# Side-chain replacements in a minibinder against a ferredoxin domain oxidoreductase

A phenylalanine that follows two consecutive prolines marks the binding site on this ferredoxin domain oxidoreductase from Sphingomonadaceae. The surrounding surface consists mostly of loops, with cysteines, glycines and several acidic residues.

The target sequence is: MVSIESEVAIITADLEVVLGGTDHNLSWSSAHSLVAVMLQADLTPPFSCLVGKCGACLCTLVEGQVSMDHNEVLDDGDIAEGYVLGCQAKPLTPNVKITFD

The starting design, a helical minibinder of 93 residues, is: PPELLRREEERRRRRRRLIRRFIRWMRRKREEFIERMRRGEWAGMSREEIFEAIIDMMVRDEGMSREEFEENREDTMEIFESFRRWLLAQARR

The predicted pose of the binder on its target:
């Protein structure tokens, strides 16, 4: 058996995130959730459970695409409207814009 | 039984809609809540009392019933606590 280390390609996105009326530009690695990268940048994003159950980290995707590792809150219609759980989001495209407002 | 599954799906849809509305409404109100907090309007109130006051405000503002909040009290209380912690961090700055 070929031992394929599952090389999960780390995607690094240019993130523009709006929080409290302020635009922030961050480098966002797919190794970290949106909430995690914002906390690393000393921002104060909303969150609670961090596991995709409560919805406190809800935000809106304006540009780009993200995945969500776990989601017990949003249905397909919500996702189609651009809603995202920030604690579960990872970038899929090189440019992502998100707003918490 | 199919009837029970249908009722459970309806409860989940109501829960999701409520959670989204609640979070978005609280965020729209955040500057007002920060100002109220800075003025000490909620000083001396328990977390539960503040939560009830917030729910009363949303019910009035949005023209909705309290029944959805009572049905999902544990979830909405957890969300409120997360929002409250976030507000306290903002108010200190």
């Amino acid at each position: 058996m070929v031992s394929i280390e599952s090389e999960v390609a780390i995607i690094t996105a240019d993130l523009e995130v709006v929080l409290g009326g302020t635009d922030h530009n961050l480098s966002w690695s797919s190794a970290h959730s949106l909430v995690a990268v914002m906390l690393q940048a000393d921002l104060t994003p909303p969150f609670s459970c961090l596991v995709g159950k409560c919805g406190a980290c809800l935000c809106t995707l304006v540009e780009g695409q993200v995945s969500m590792d776990h989601n017990e809150v949003l249905d397909d219609g919500d996702i189609a409207e651009g809603y995202v759980l920030g604690c579960q989001a990872k970038p899929l495209t090189p440019n992502v814009k998100i707003t918490f407002d | 039984p199919p009837e029970l599954l249908r009722r459970e799906e309806e409860r989940r849809r109501r829960r999701r809609r409520l959670i989204r509305r609640f979070i978005r409404w609280m965020r729209r109100k955040r500057e007002e809540f920060i100002e109220r907090m800075r003025r000490g309007e909620w000083a001396g109130m328990s977390r539960e009392e503040i939560f009830e006051a917030i729910i009363d405000m949303m019910v009035r503002d949005e023209g909705m019933s309290r029944e959805e909040f009572e049905e999902n009290r544990e979830d909405t209380m957890e969300i409120f606590e997360s929002f409250r912690r976030w507000l306290l961090a903002q108010a200190r700055r």

The binder's first helix faces target Leu58, Asp78 and Asp101, while its third lies along the target loop bearing Phe47. All structures and binding effects described here are computed, and none is measured. Each mutant is made from, and compared with, the working design, meaning the best design up to that point.

## R16H, R20K, R27F and E78T

With R16H, R20K, R27F and E78T, predicted binding is reduced. Binder Arg16 and Arg20 originally pair with target Asp75 and Asp78, and binder Arg27 donates hydrogen bonds to the target backbone, which a phenylalanine side chain cannot do. The mutant cannot be placed reliably, so their loss is only an inference.

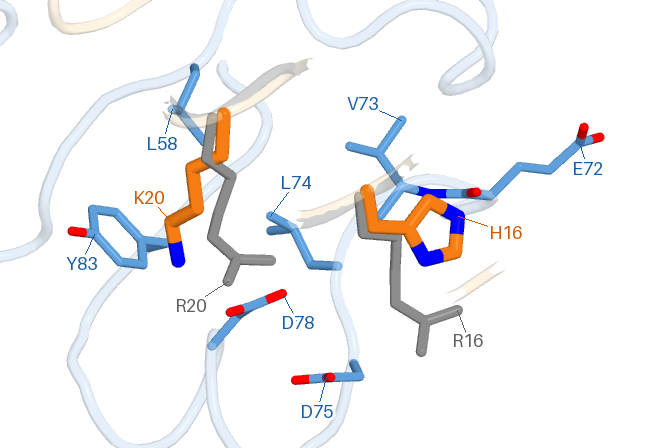
R16H and R20K are overlaid on the earlier pose near target Asp75 and Asp78, with old side chains gray, new ones orange and target residues blue. Each close-up shows one of several predicted models, with close polar atoms joined by dashes; only those that persist from model to model count as bonds in the text.

## S82G and W86H

Together, S82G and W86H are predicted to be beneficial, and both enter the working design. In the third helix, Gly82 gives up serine's hydrogen bond to the target Phe47 backbone. Binder His86 preserves tryptophan's contacts with target Thr44 and Pro46 and also reaches Leu19 and Pro45. Smaller residues may let the helix settle against this loop.

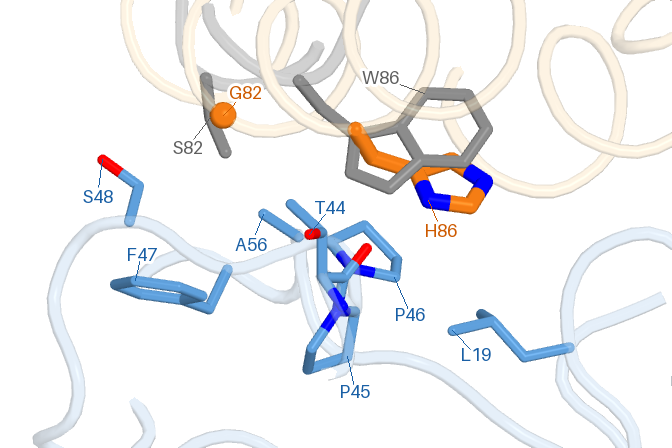
S82G and W86H are shown beside target Leu19 and Thr44 through Ser48.

## R16K and H86D

The mutant carrying R16K and H86D underperforms in silico. Binder Lys16 gains a salt bridge to target Asp75, but Asp86 retains only target Pro46 among histidine's partners. A short, charged side chain probably suits this largely nonpolar patch poorly.

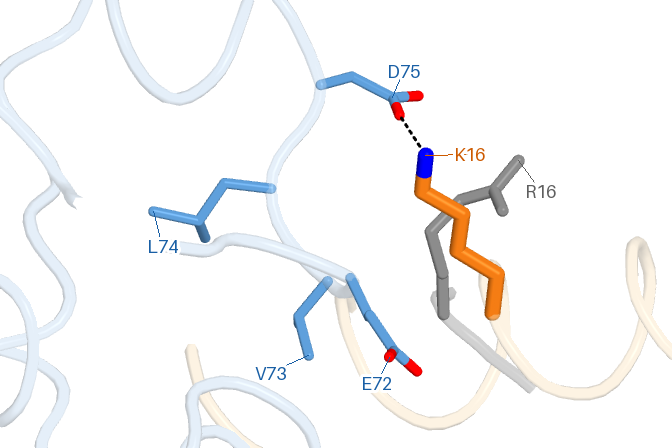
R16K is shown near target Val73 and Asp75.

## R85Q and Q90H

Combining R85Q with Q90H is expected to hurt considerably. Binder Gln85 loses arginine's hydrogen bond to the target Phe47 backbone, while position 90 only grazes the target before and after. Binder Arg27 and Arg30 also lose their bonds to target Asp101, suggesting a disturbance that reaches the first helix.

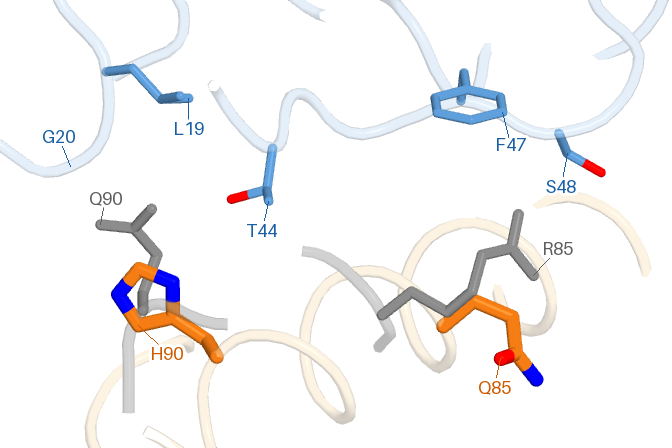
R85Q and Q90H appear with target Gly20, Thr44 and Phe47.

## R16L, I23Y, R85Q and Q90L

Predicted binding is greatly reduced by R16L, I23Y, R85Q and Q90L. Binder Ile23 previously rests against target Gly55 and Leu58, where tyrosine may be too bulky, and binder Arg85 is again removed. No dependable model of the complex is available to test either explanation.

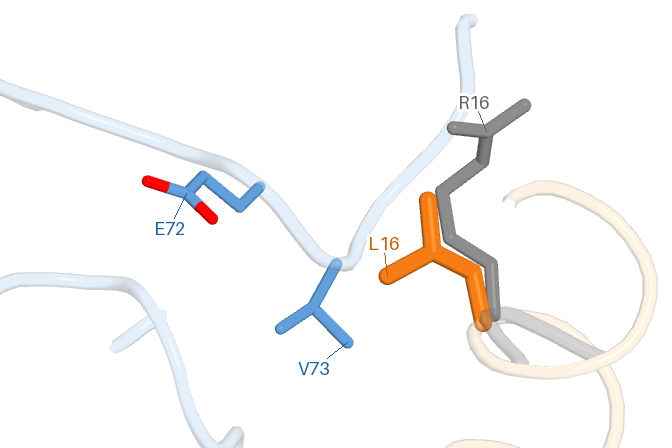
R16L is superimposed on the earlier pose beside target Glu72 and Val73.

## R15Q, R27M, R30Y and E78D

The set R15Q, R27M, R30Y and E78D is predicted to be strongly deleterious. The original arginines bond with target Lys53, Thr60, Phe100 and Asp101, and binder Glu78 with target Ser48. The new arrangement is uncertain, but changing these polar anchors together plausibly weakens the attachment of both helices.

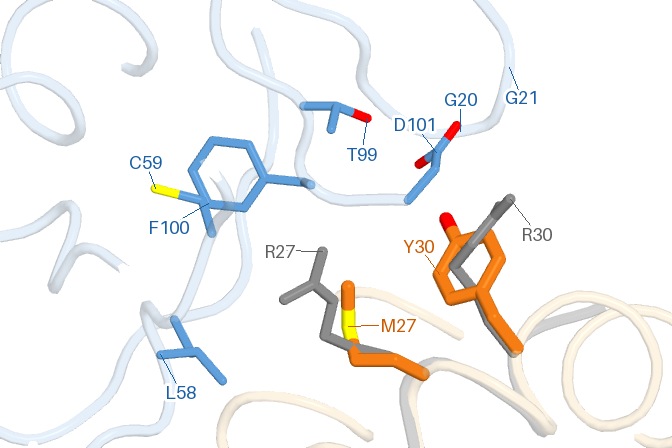
R27M and R30Y are laid onto the earlier pose near target Gly20, Phe100 and Asp101.

## F83H

With F83H alone, predicted binding is improved, and the replacement is retained. Binder His83 keeps phenylalanine's contact with target Pro46, while also touching target Ala56 and hydrogen-bonding to its backbone. The likely advantage is a ring that combines packing with polar recognition.

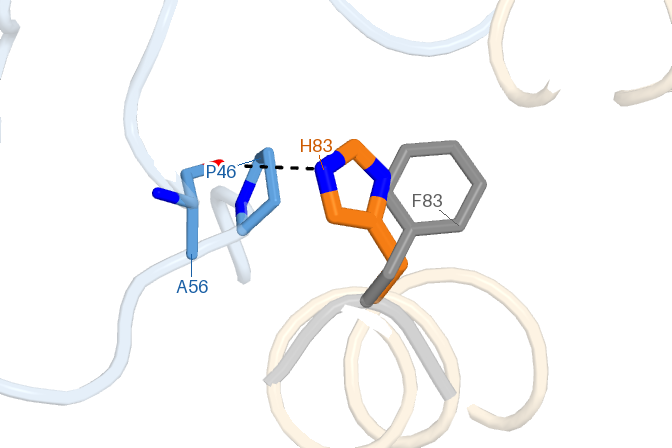
F83H is shown with target Pro46 and Ala56.

## I19F, R30L, E78Y and H83A

The mutant bearing I19F, R30L, E78Y and H83A is predicted to bind far more weakly. Alanine removes the binder's His83 ring, and large aromatics replace binder Ile19 and Glu78, which lie near target Cys54 and Ser48, respectively. Crowding is possible, although the mutant's placement is unresolved.

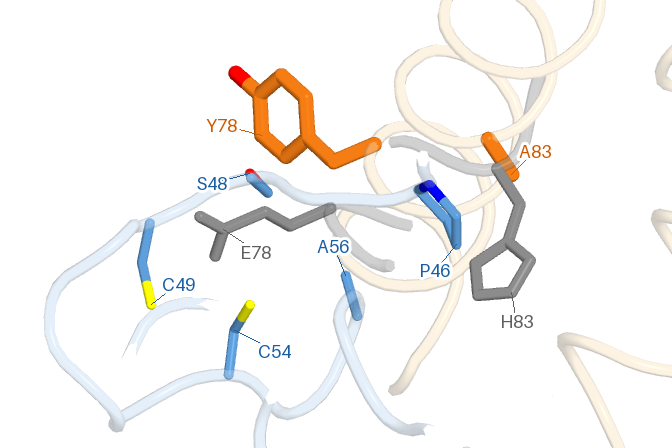
E78Y and H83A are overlaid on the earlier pose near target Pro46, Ser48 and Ala56.

## G82A

The single replacement G82A is expected to hurt. Alanine meets target Phe47, but neighbouring binder His83 no longer nestles against target Ala56. Even a methyl group appears to hinder the helix's close approach, consistent with the earlier result for serine and glycine.

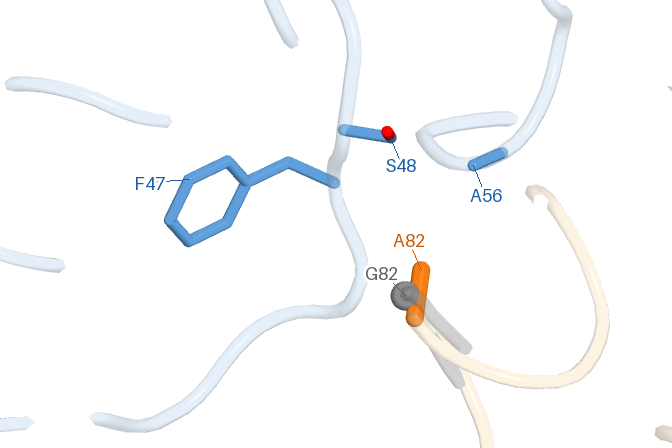
G82A is shown beside target Phe47, Ser48 and Ala56.

## R30E and R85E

The charge reversals R30E and R85E sharply reduce predicted binding. Neither glutamate engages the target consistently, whereas the arginines reach target Gly20 and Phe47. Binder His83 also loses its hydrogen bond. Repulsion between binder Glu30 and target Asp101 may contribute.

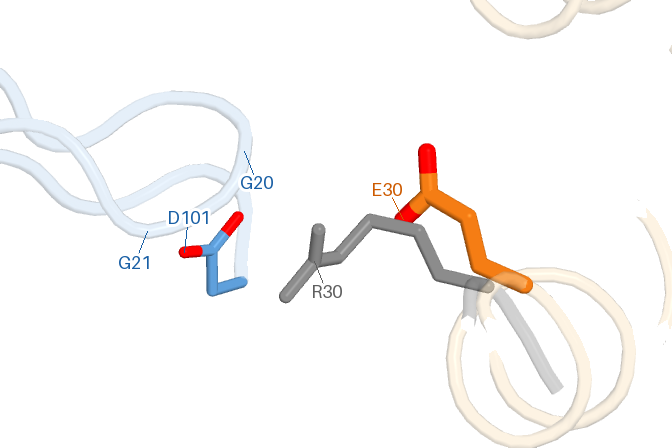
R30E appears with target Gly20, Gly21 and Asp101.

## I23V, M77L and E78M

The mutant with I23V, M77L and E78M outperforms the working design in silico and succeeds it. Binder Met78 holds target Ser48 through a backbone hydrogen bond and, unlike glutamate, lies against target Cys49 and Cys54, which may suit a flexible, nonpolar chain. Binder Val23 keeps target Leu58 but releases Gly55, and position 77 stays outside the interface. Individual contributions cannot be separated.

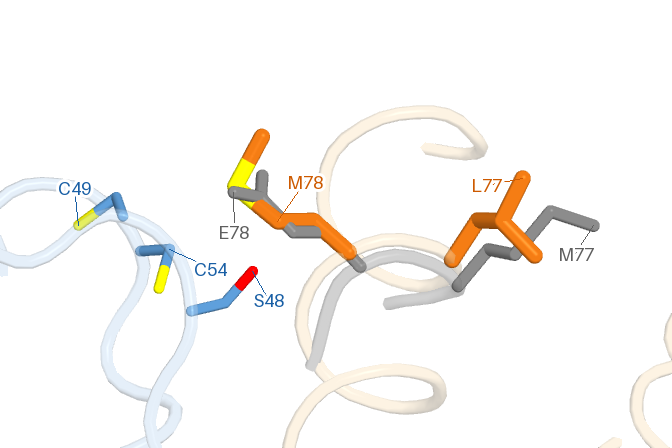
E78M and M77L are shown with target Ser48, Cys49 and Cys54.

## R27T, R30Y, H83V and R85I

Introducing R27T, R30Y, H83V and R85I is predicted to be highly deleterious. The outgoing side chains make polar contacts with target Phe47, Ala56, Thr60, Phe100 and Asp101. Their shorter or less polar successors probably cannot reproduce these, though no trustworthy pose emerges.

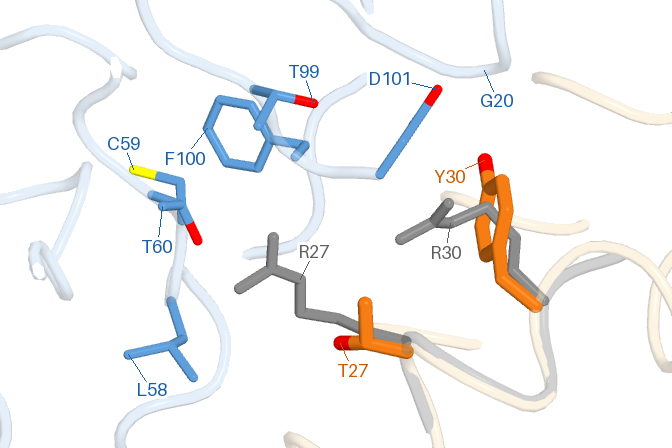
R27T and R30Y are superimposed on the earlier pose near target Thr60, Phe100 and Asp101.

## R16S, R20N, R30M and Q90R

With R16S, R20N, R30M and Q90R, the binder is predicted to bind much more weakly. Its Ser16 and Asn20 hydrogen-bond to target Asp78, and its Arg90 meets target Gly20, but salt bridges to target Asp75, Asp78 and Asp101 disappear. Neutral hydrogen bonds seem a poor substitute for charge pairing here.

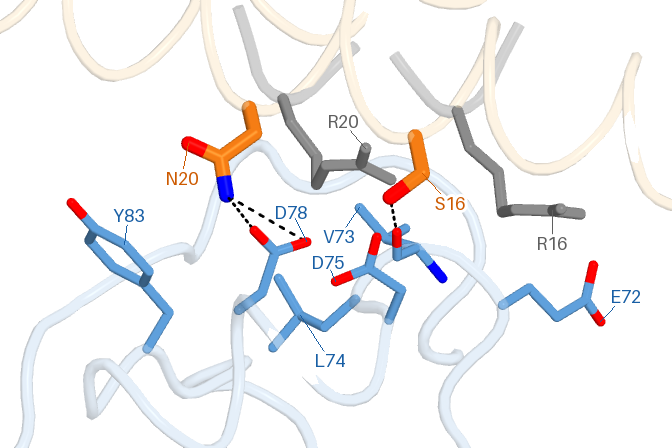
R16S and R20N are shown near target Val73, Asp75 and Asp78.

## M78F, A89L and R93K

The combination of M78F, A89L and R93K markedly underperforms in silico. Binder positions 78 and 89 keep their partners, but Lys93 loses arginine's hydrogen bond to target Thr22, and binder Arg20 releases target Asp75. These modest changes do not explain so large an effect.

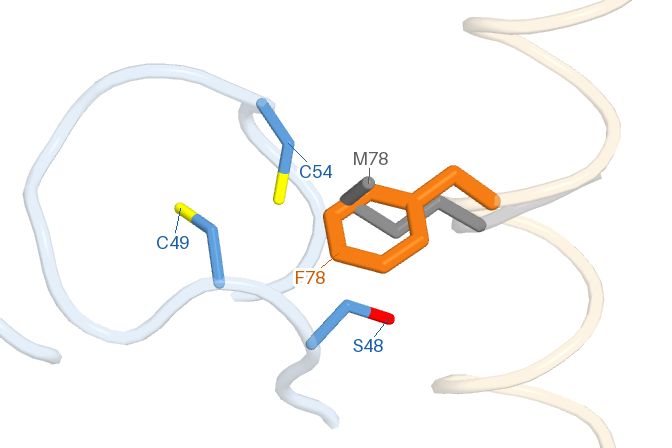
M78F appears beside target Ser48, Cys49 and Cys54.

## R27Q, I79V and Q90L

Jointly, R27Q, I79V and Q90L are expected to help, and all are carried forward. Binder Gln27 hydrogen-bonds to the backbone of target Leu58 and Phe100, where arginine engages Thr60, Phe100 and Asp101, suggesting that charge is dispensable here. Binder Val79 keeps target Ala56 but leaves Cys54, and binder Leu90 settles against target Gly20, which glutamine only brushes.

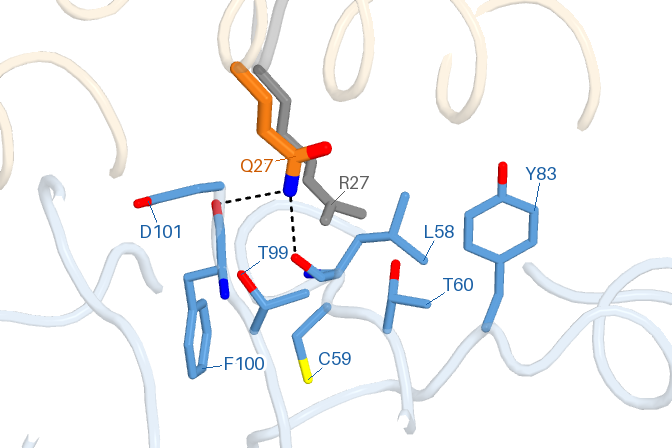
R27Q is shown with target Leu58, Thr60, Phe100 and Asp101.

## R20N, R30D and L90N

Predicted binding is severely reduced with R20N, R30D and L90N. The replacements remove the arginines paired with target Asp78 and Asp101 and the leucine covering target Gly20. Lost charge complementarity is a reasonable explanation, but the modelled complex is too uncertain to confirm it.

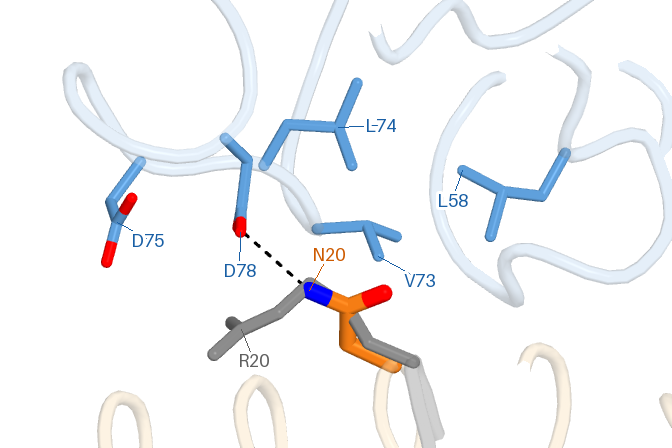
R20N is laid onto the earlier pose near target Leu74, Asp75 and Asp78.

## M26L, A53I, T76M and F80W

The mutant with M26L, A53I, T76M and F80W is predicted to bind more tightly and becomes the working design. These positions, spread over all three helices, make no lasting target contact before or after. Elsewhere, binder Ile19 gains target Cys54, while binder Arg15 loses a hydrogen bond to target Glu72. The contacts do not account for the gain, which may reflect packing within the binder.

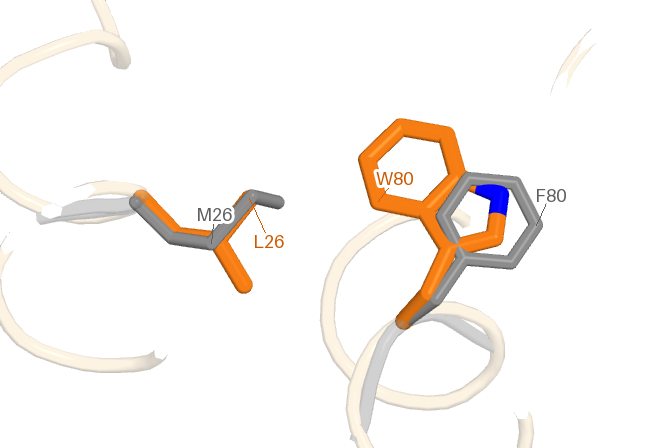
M26L and F80W are shown, with no target residue near enough to draw.

## The resulting design

The best design overall carries I23V, M26L, R27Q, A53I, T76M, M77L, E78M, I79V, F80W, S82G, F83H, W86H and Q90L, and its predicted binding is greatly improved over the start. Its interface is modelled with confidence.

Its sequence is: PPELLRREEERRRRRRRLIRRFVRWLQRKREEFIERMRRGEWAGMSREEIFEIIIDMMVRDEGMSREEFEENREDMLMVWEGHRRHLLALARR

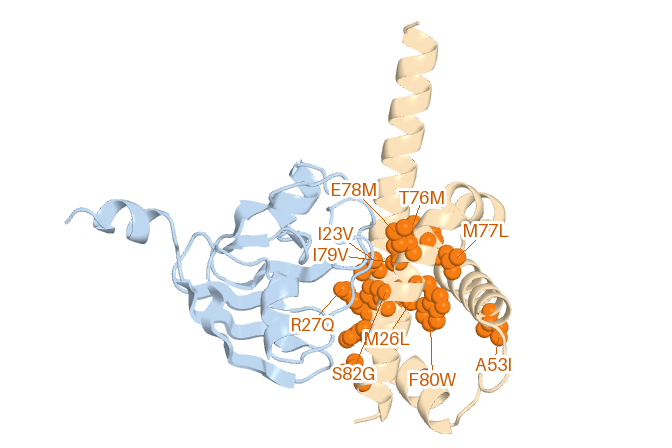
The whole complex shows the target in pale blue and the binder in pale orange, with side chains that differ from the start as orange spheres.

## What the target asks of a binder

On the binder's first helix, the predictions favor arginines at 20 and 30, paired with target Asp78 and Asp101, and at 15, 16 and 24, facing target Lys53, Val73 and Tyr83. Modest aliphatic residues suit binder positions 19 and 23, while 27 suits a hydrogen-bonding side chain, such as glutamine, that reaches the target backbone.

On the third helix, they favor glycine at 82, histidines at 83 and 86 against the target's prolines and nearby backbone, and arginine at 85 for the target Phe47 backbone. Binder Met78, Val79 and Leu90 supply nonpolar contacts.

The predictions argue against adding bulk at binder position 82, placing aromatics at 78, putting acidic residues at 30, 85 or 86, and removing the arginines at 16, 20, 30 or 85. Only the preferences at 82 and 83 rest on isolated replacements; the rest are inferred from combined changes and modelled contacts.